User: A tryptophan on a strand of molybdenum cofactor biosynthesis protein MoaE, from Nitriliruptoria, marks the site for this 87-residue minibinder. How does the binder sit around it?

Target: MTSPATRGRGPVPARTHAALTSEPLSTDAAHRFCADPAAGAVVVFVGAVREQSEGRAVTGLSYEAYVELANAQLVRLAEELALRDGITAVWMEHRVGSLGVEEPSVVVGVSAAHRPEAFAAAREGIDRLKAEVPIWKQEHWADGDAHWPGTT

Starting binder: MLRVEGNRIYVDDVVFELTPEERKHPEGQKMYAFARQVADHIRGIGPDQKRRMAAEFRRIADNLDAAHRELVRRIAELLEAEAAASQ

Here is the predicted structure of the unmutated complex.
Amino acid sequence: MTSPATRGRGPVPARTHAALTSEPLSTDAAHRFCADPAAGAVVVFVGAVREQSEGRAVTGLSYEAYVELANAQLVRLAEELALRDGITAVWMEHRVGSLGVEEPSVVVGVSAAHRPEAFAAAREGIDRLKAEVPIWKQEHWADGDAHWPGTT
Amino acid sequence: MLRVEGNRIYVDDVVFELTPEERKHPEGQKMYAFARQVADHIRGIGPDQKRRMAAEFRRIADNLDAAHRELVRRIAELLEAEAAASQ
């Protein structure tokens, strides 16, 4: 016969939040969501539009996505990260639509019992988001041209 | 039919294959991941969803570089043809 107290002291499932949004992203919201009495570390990664790309001045970005597919993939990624050992919460939001220089395009928050786990999951989260989630960006240069970063 | 086998993306009889250098780039890997995800996703959706997906892909394609644009446009055409065949 298992004790209710033993079961009640088991690990708390990690919490997840994942969304695409056309609204400005909030690092404070990510931090508040990830804060947890069991977490000794919170990592918040912010990707922002830079003033310069490939040696040219950038005035802004446009992000486009098949929203249904990209949202499903972002949710799955957050849930997978939440299964890593020691993780207490995962927050992933990505901006769609147009944004200006210095605006956050992506926020990844991870909380964990200890900092190595928080850093590792945050790093995996942003790397896999960029590699796997079907969101495309178009940089707008100061001379009025637009193109995809990393193309010839 | 959309399928990914090894380093090749097949959209019916058209083949897309990135060079080894392009495959190492994160954007190149994203193209393969995208194609696999679309191939898996479209097996479970009906003609109306395929039409919506194709319309979105066509809107996005004009903002992509030439190689990516061609892949996405061909996938949109495939989805439209499959949706029509289901009626």

Model: Every structure and outcome here is a model's prediction, plausible but not checked by experiment. The tryptophan is target W136, touched by binder F34, I60 and L64. The binder's second helix runs past target L69 and the loop from E132 to I135, while its third helix lays M53, E56 and F57 against target Y66. Each mutant is compared with the reference, meaning the best design so far.

User: What does H41W+I45L do to the starting binder?

Model: Predicted affinity rises sharply, and this mutant becomes the reference. On the second helix, H41 touches only target L69, whereas W41 spans target E68, L69 and A72. Loop position 45 has no lasting target contact with either side chain. The larger ring probably helps by covering more of the target helix, though the two changes are not separated.

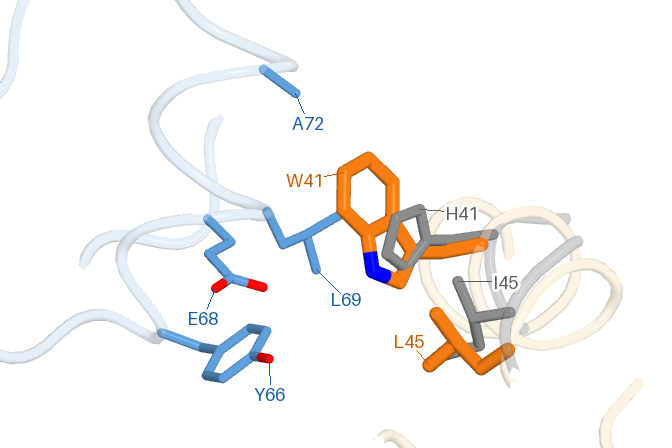
H41W+I45L near target Y66, E68, L69 and A72, with old side chains gray, new ones orange and target residues blue. In every panel, a dashed line is a polar contact in that particular model; the text goes by what most predictions agree on, which may be fewer bonds.

User: How about A33F+R52W?

Model: The modelled interface deteriorates badly, with no reliable placement of the binder. In the reference, A33 on the second helix rests against target E132, while R52 on the third has no steady partner on the target. A phenyl ring may not fit where a methyl group sits, but either change could be responsible.

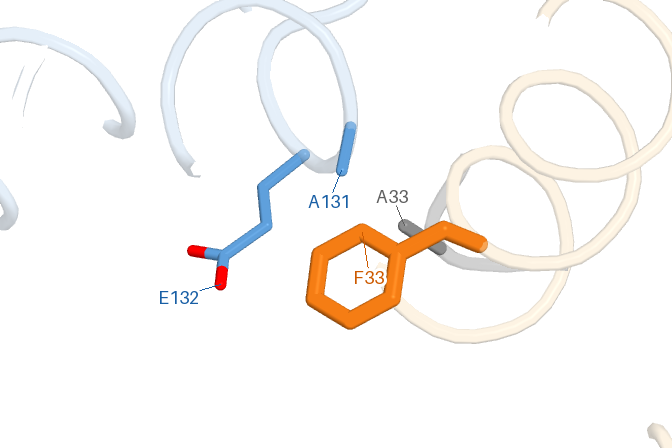
A33F beside target A131 and E132.

User: And E27V+I60P?

Model: Predicted affinity falls steeply, and no dependable pose emerges. Binder E27 only grazes target P149, but I60 lies against target A65, Y66 and W136. Proline at 60 would remove a branched hydrophobic side chain and break a backbone hydrogen bond within the third helix, making it the likelier cause.

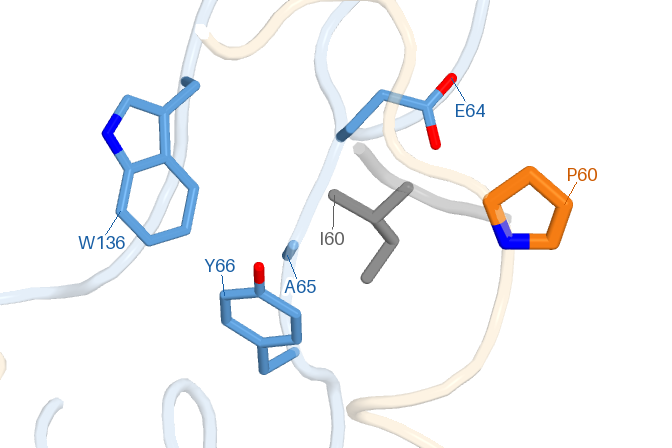
I60P with target E64, A65, Y66 and W136.

User: What happens with K30R+H68L?

Model: There is a large fall in predicted affinity. K30, on the second helix, touches target V133 and P134 and hydrogen bonds to the backbone of A131 and I135. R30 keeps the I135 bond but otherwise shifts, bonding to target K130's backbone and touching A131 and W136. Position 68, on the fourth helix, meets W136 either way. Binder A33, F34 and I60 lose contact with target E132, L69 and W136 respectively, so the bulkier arginine may be displacing the binder.

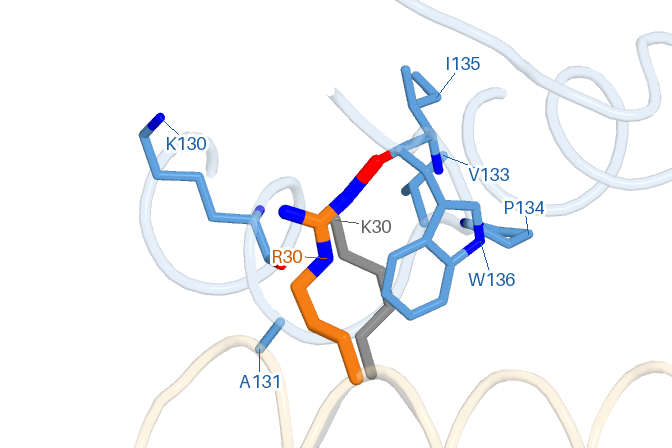
K30R among target K130, A131, P134, I135 and W136.

User: What of E22Y+F34M?

Model: The modelled interface deteriorates severely, leaving the binder's position uncertain. E22 on the first helix has no regular target contact, whereas F34 on the second fits against target L69, P134 and W136. Flexible methionine may fill that hydrophobic patch less well than a flat, rigid ring.

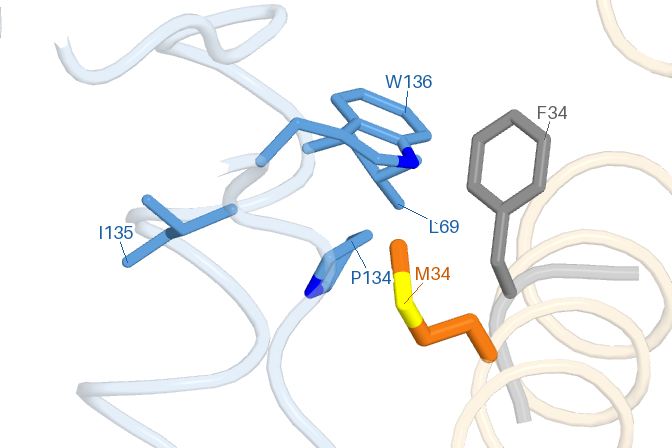
F34M with target L69, P134, I135 and W136.

User: How does E22R+P26R fare?

Model: Predicted affinity drops a long way, without a trustworthy pose to inspect. In the reference, P26 on the second helix leans on target K130. Replacing it and the acidic E22 with arginines adds positive charge, which that lysine could repel, and sacrifices proline's rigidity.

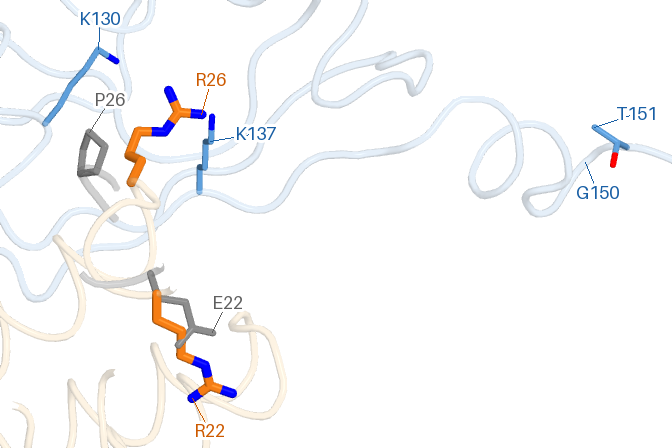
E22R+P26R with target K130, K137, G150 and T151.

User: And E27S+F34M?

Model: The modelled interface deteriorates greatly, and the binder cannot be placed with confidence. E27 has only a glancing contact with target P149 to lose, while F34 bridges target L69, P134 and W136. Two poor mutants sharing F34M strengthen the suspicion that the ring matters, although neither tests it alone.

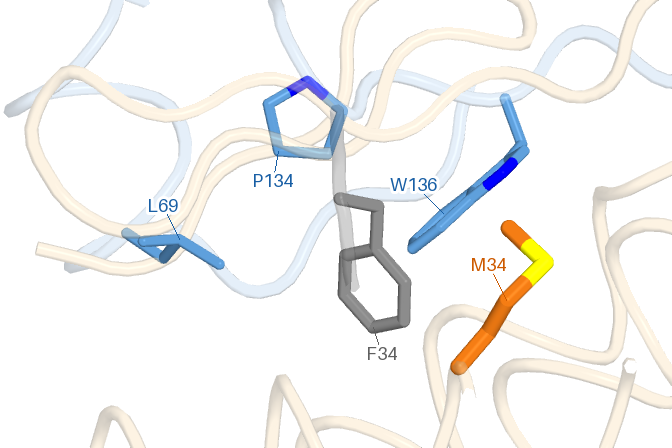
F34M, laid onto the earlier design's pose, with target L69, P134 and W136.

User: What comes of D65E+V72L?

Model: Predicted affinity rises, and both changes enter the reference. Binder loop residue D65 merely brushes target H147, W148 and T151, while the longer E65 settles against T151. On the fourth helix, L72 reaches target W136, which V72 does not steadily touch. Binder I60 also regains a contact with target E64. Extra reach plausibly helps at one or both positions.

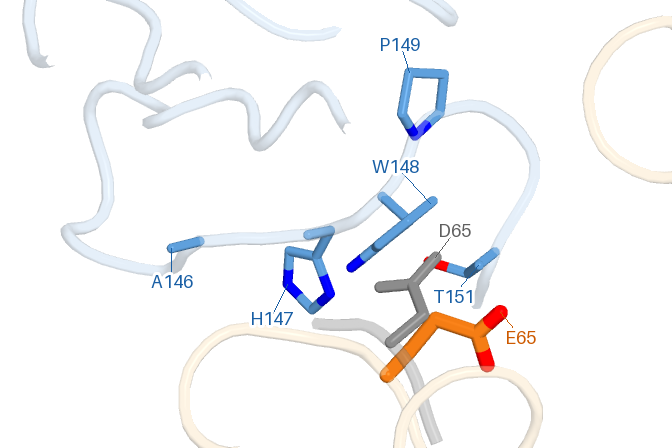
D65E beside target H147, W148 and T151.

User: What about Q29R+E65A?

Model: Predicted affinity is essentially unchanged, so the reference stays. Position 29 on the second helix touches target A131 with either side chain. Binder A65 only skims target A146, W148 and T151, and binder A33 loses its contact with target E132. The glutamate at 65 therefore seems dispensable, which points tentatively to L72 for the previous gain.

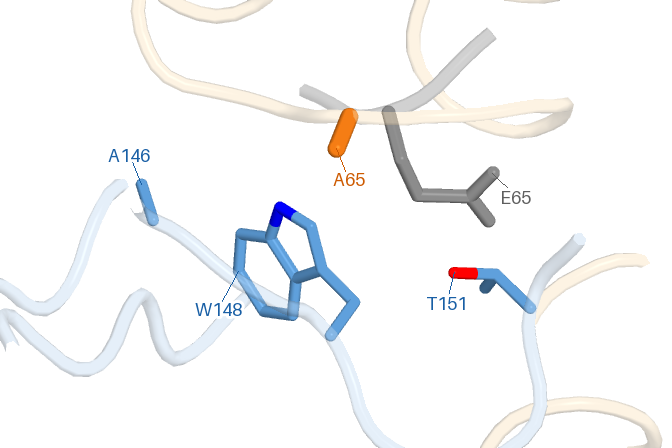
E65A near target A146, W148 and T151.

User: And I60A+L72Y?

Model: Predicted affinity falls heavily, with no convincing bound arrangement. Both original side chains touch target W136, and I60 also meets target E64 and A65. Alanine may leave a hollow on one side of the tryptophan, while tyrosine may crowd another.

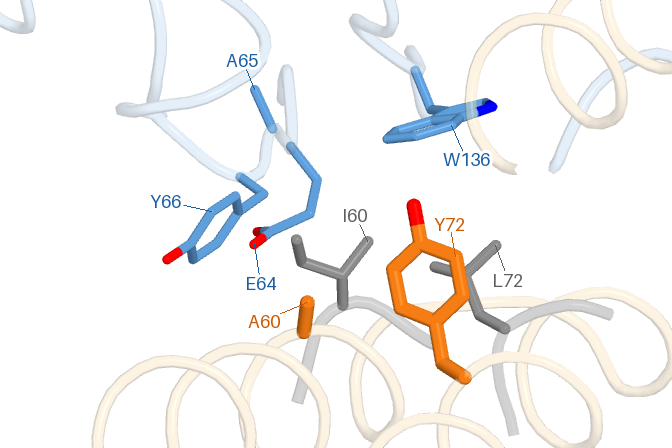
I60A+L72Y with target E64, A65, Y66 and W136.

User: What does Q49E+A66P do?

Model: The modelled interface improves, making this the new reference. Neither binder position holds a steady target contact before or after, so contacts do not explain the gain. Position 49 is in the third helix, and 66 begins the fourth, where proline could steady the backbone.

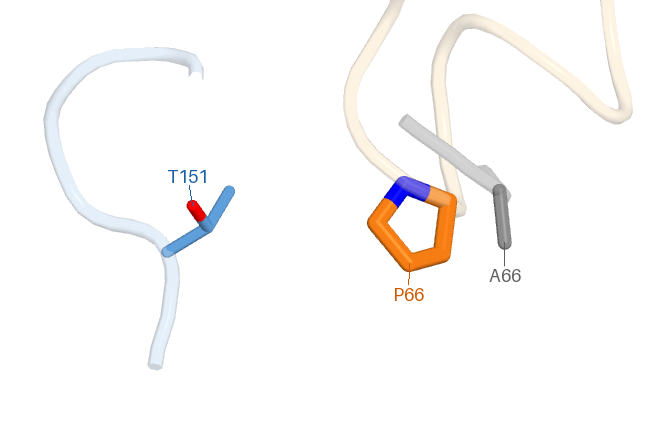
A66P with target T151.

User: How about E27P+P66S?

Model: A steep fall in predicted affinity follows, and the pose becomes unreliable. In this reference, binder E27 lightly brushes target W136 and P66 has no lasting target contact, so little direct contact is at stake. Adding proline to the second helix or removing it from the fourth may disturb the binder's shape.

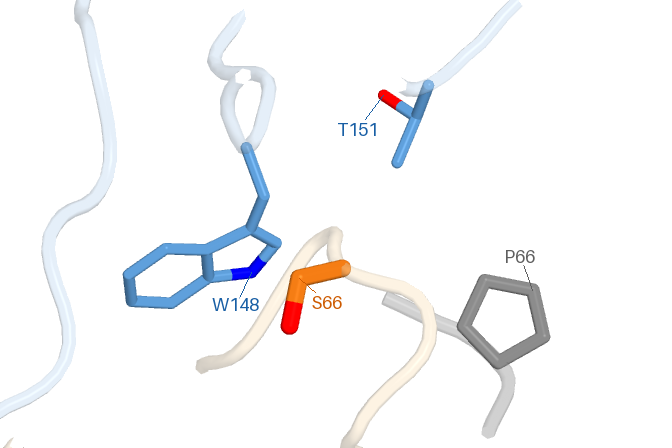
P66S, laid onto the earlier design's pose, with target W148 and T151.

User: What is the effect of A33S+Q37E?

Model: Predicted affinity falls. On the second helix, S33 keeps alanine's contact with target E132 and adds a hydrogen bond to its backbone. E37 still touches target Q73, but trades glutamine's bond to the E132 backbone for a salt bridge with target R76. Binder P26 also loses target K130. Glutamate cannot donate a hydrogen bond as glutamine does, and the new polar pairings may not repay the cost of shedding water.

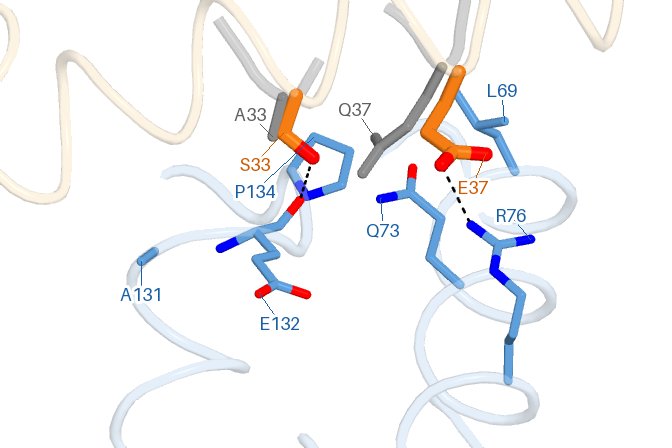
A33S+Q37E near target Q73, R76 and E132.

User: And K30H+M53I?

Model: The modelled interface deteriorates sharply. H30 retains contacts with target P134, I135 and W136, but bonds to the backbone of V133 instead of A131. On the third helix, I53 scarcely reaches target Y66, against which methionine rests. Binder W41 picks up Y66, yet P26, Q29 and A33 lose their hold on target K130, A131 and E132. Both positions may suit long, unbranched side chains.

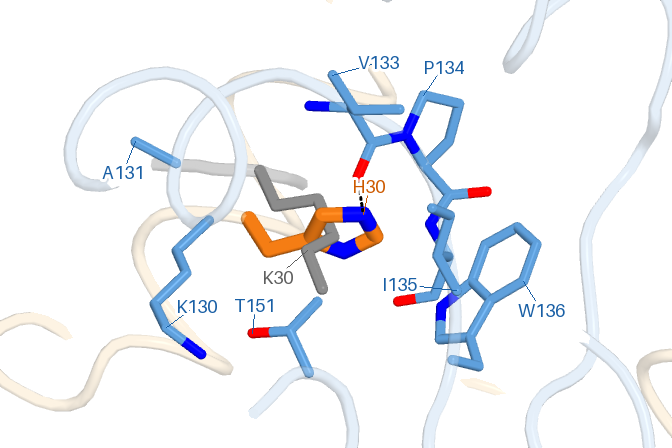
K30H with target A131, V133, P134, I135 and W136.

User: What happens with L18F+I42T?

Model: Predicted affinity rises, and the reference takes both changes. Neither loop position 18 nor position 42 on the second helix steadily touches the target, before or after. Elsewhere, binder M31 now meets target W136, and binder E49 hydrogen bonds to target Y66, though it also nears the like charge of target E68. Repacking within the binder may be adjusting the face it presents.

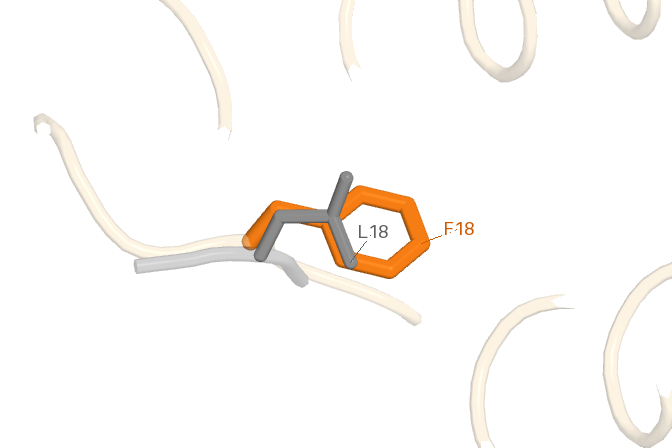
L18F, with no target residue close enough to be drawn.

User: And E49F+L72V?

Model: Predicted affinity falls by a wide margin. F49 loses the hydrogen bond to target Y66 without finding a new partner, and the shorter V72 gives up target W136. Binder W41 loses target A72 and I60 exchanges target E64 for Y66, while K30 gains target V133. Any relief of repulsion near target E68 seems outweighed, and the result again fits a useful role for L72.

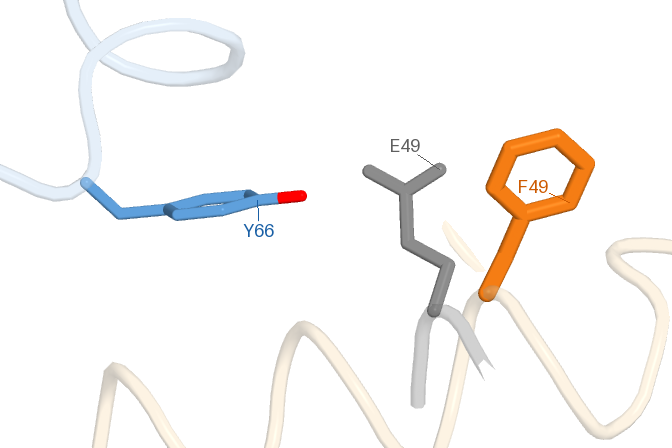
E49F beside target Y66.

User: Which design is best overall?

Model: The best carries L18F+H41W+I42T+I45L+Q49E+D65E+A66P+V72L. Its interface is confidently modelled, and its predicted affinity is far above that of the start.

Final binder: MLRVEGNRIYVDDVVFEFTPEERKHPEGQKMYAFARQVADWTRGLGPDEKRRMAAEFRRIADNLEPAHRELLRRIAELLEAEAAASQ

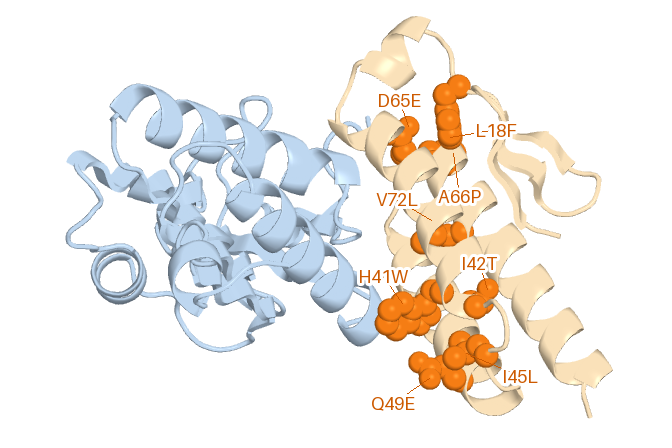
The whole final complex, with the target pale blue, the binder pale orange and side chains that differ from the start as orange spheres.

User: What does this target want from a binder?

Model: The predictions favor a hydrophobic enclosure for target W136, built from binder M31, F34, I60, L64 and L72. They favor aromatic rings at binder 34 and 41 over target L69, and M53, E56 and F57 against target Y66. Along the target stretch from K130 to I135, the preferred binder has proline at 26, a small alanine at 33, and lysine at 30 and glutamine at 37 for hydrogen bonds to the backbone. Polar contacts complete the interface, pairing binder E49, R59 and N63 with target Y66, E64 and Q138 respectively.

The predictions argue against bulk at binder 33, methionine at 34, arginine or histidine at 30, alanine or proline at 60, and valine or tyrosine at 72. Positions 29 and 65 look more tolerant, and changes away from the interface can also help. Since every mutant pairs two changes, each single-position preference remains an inference.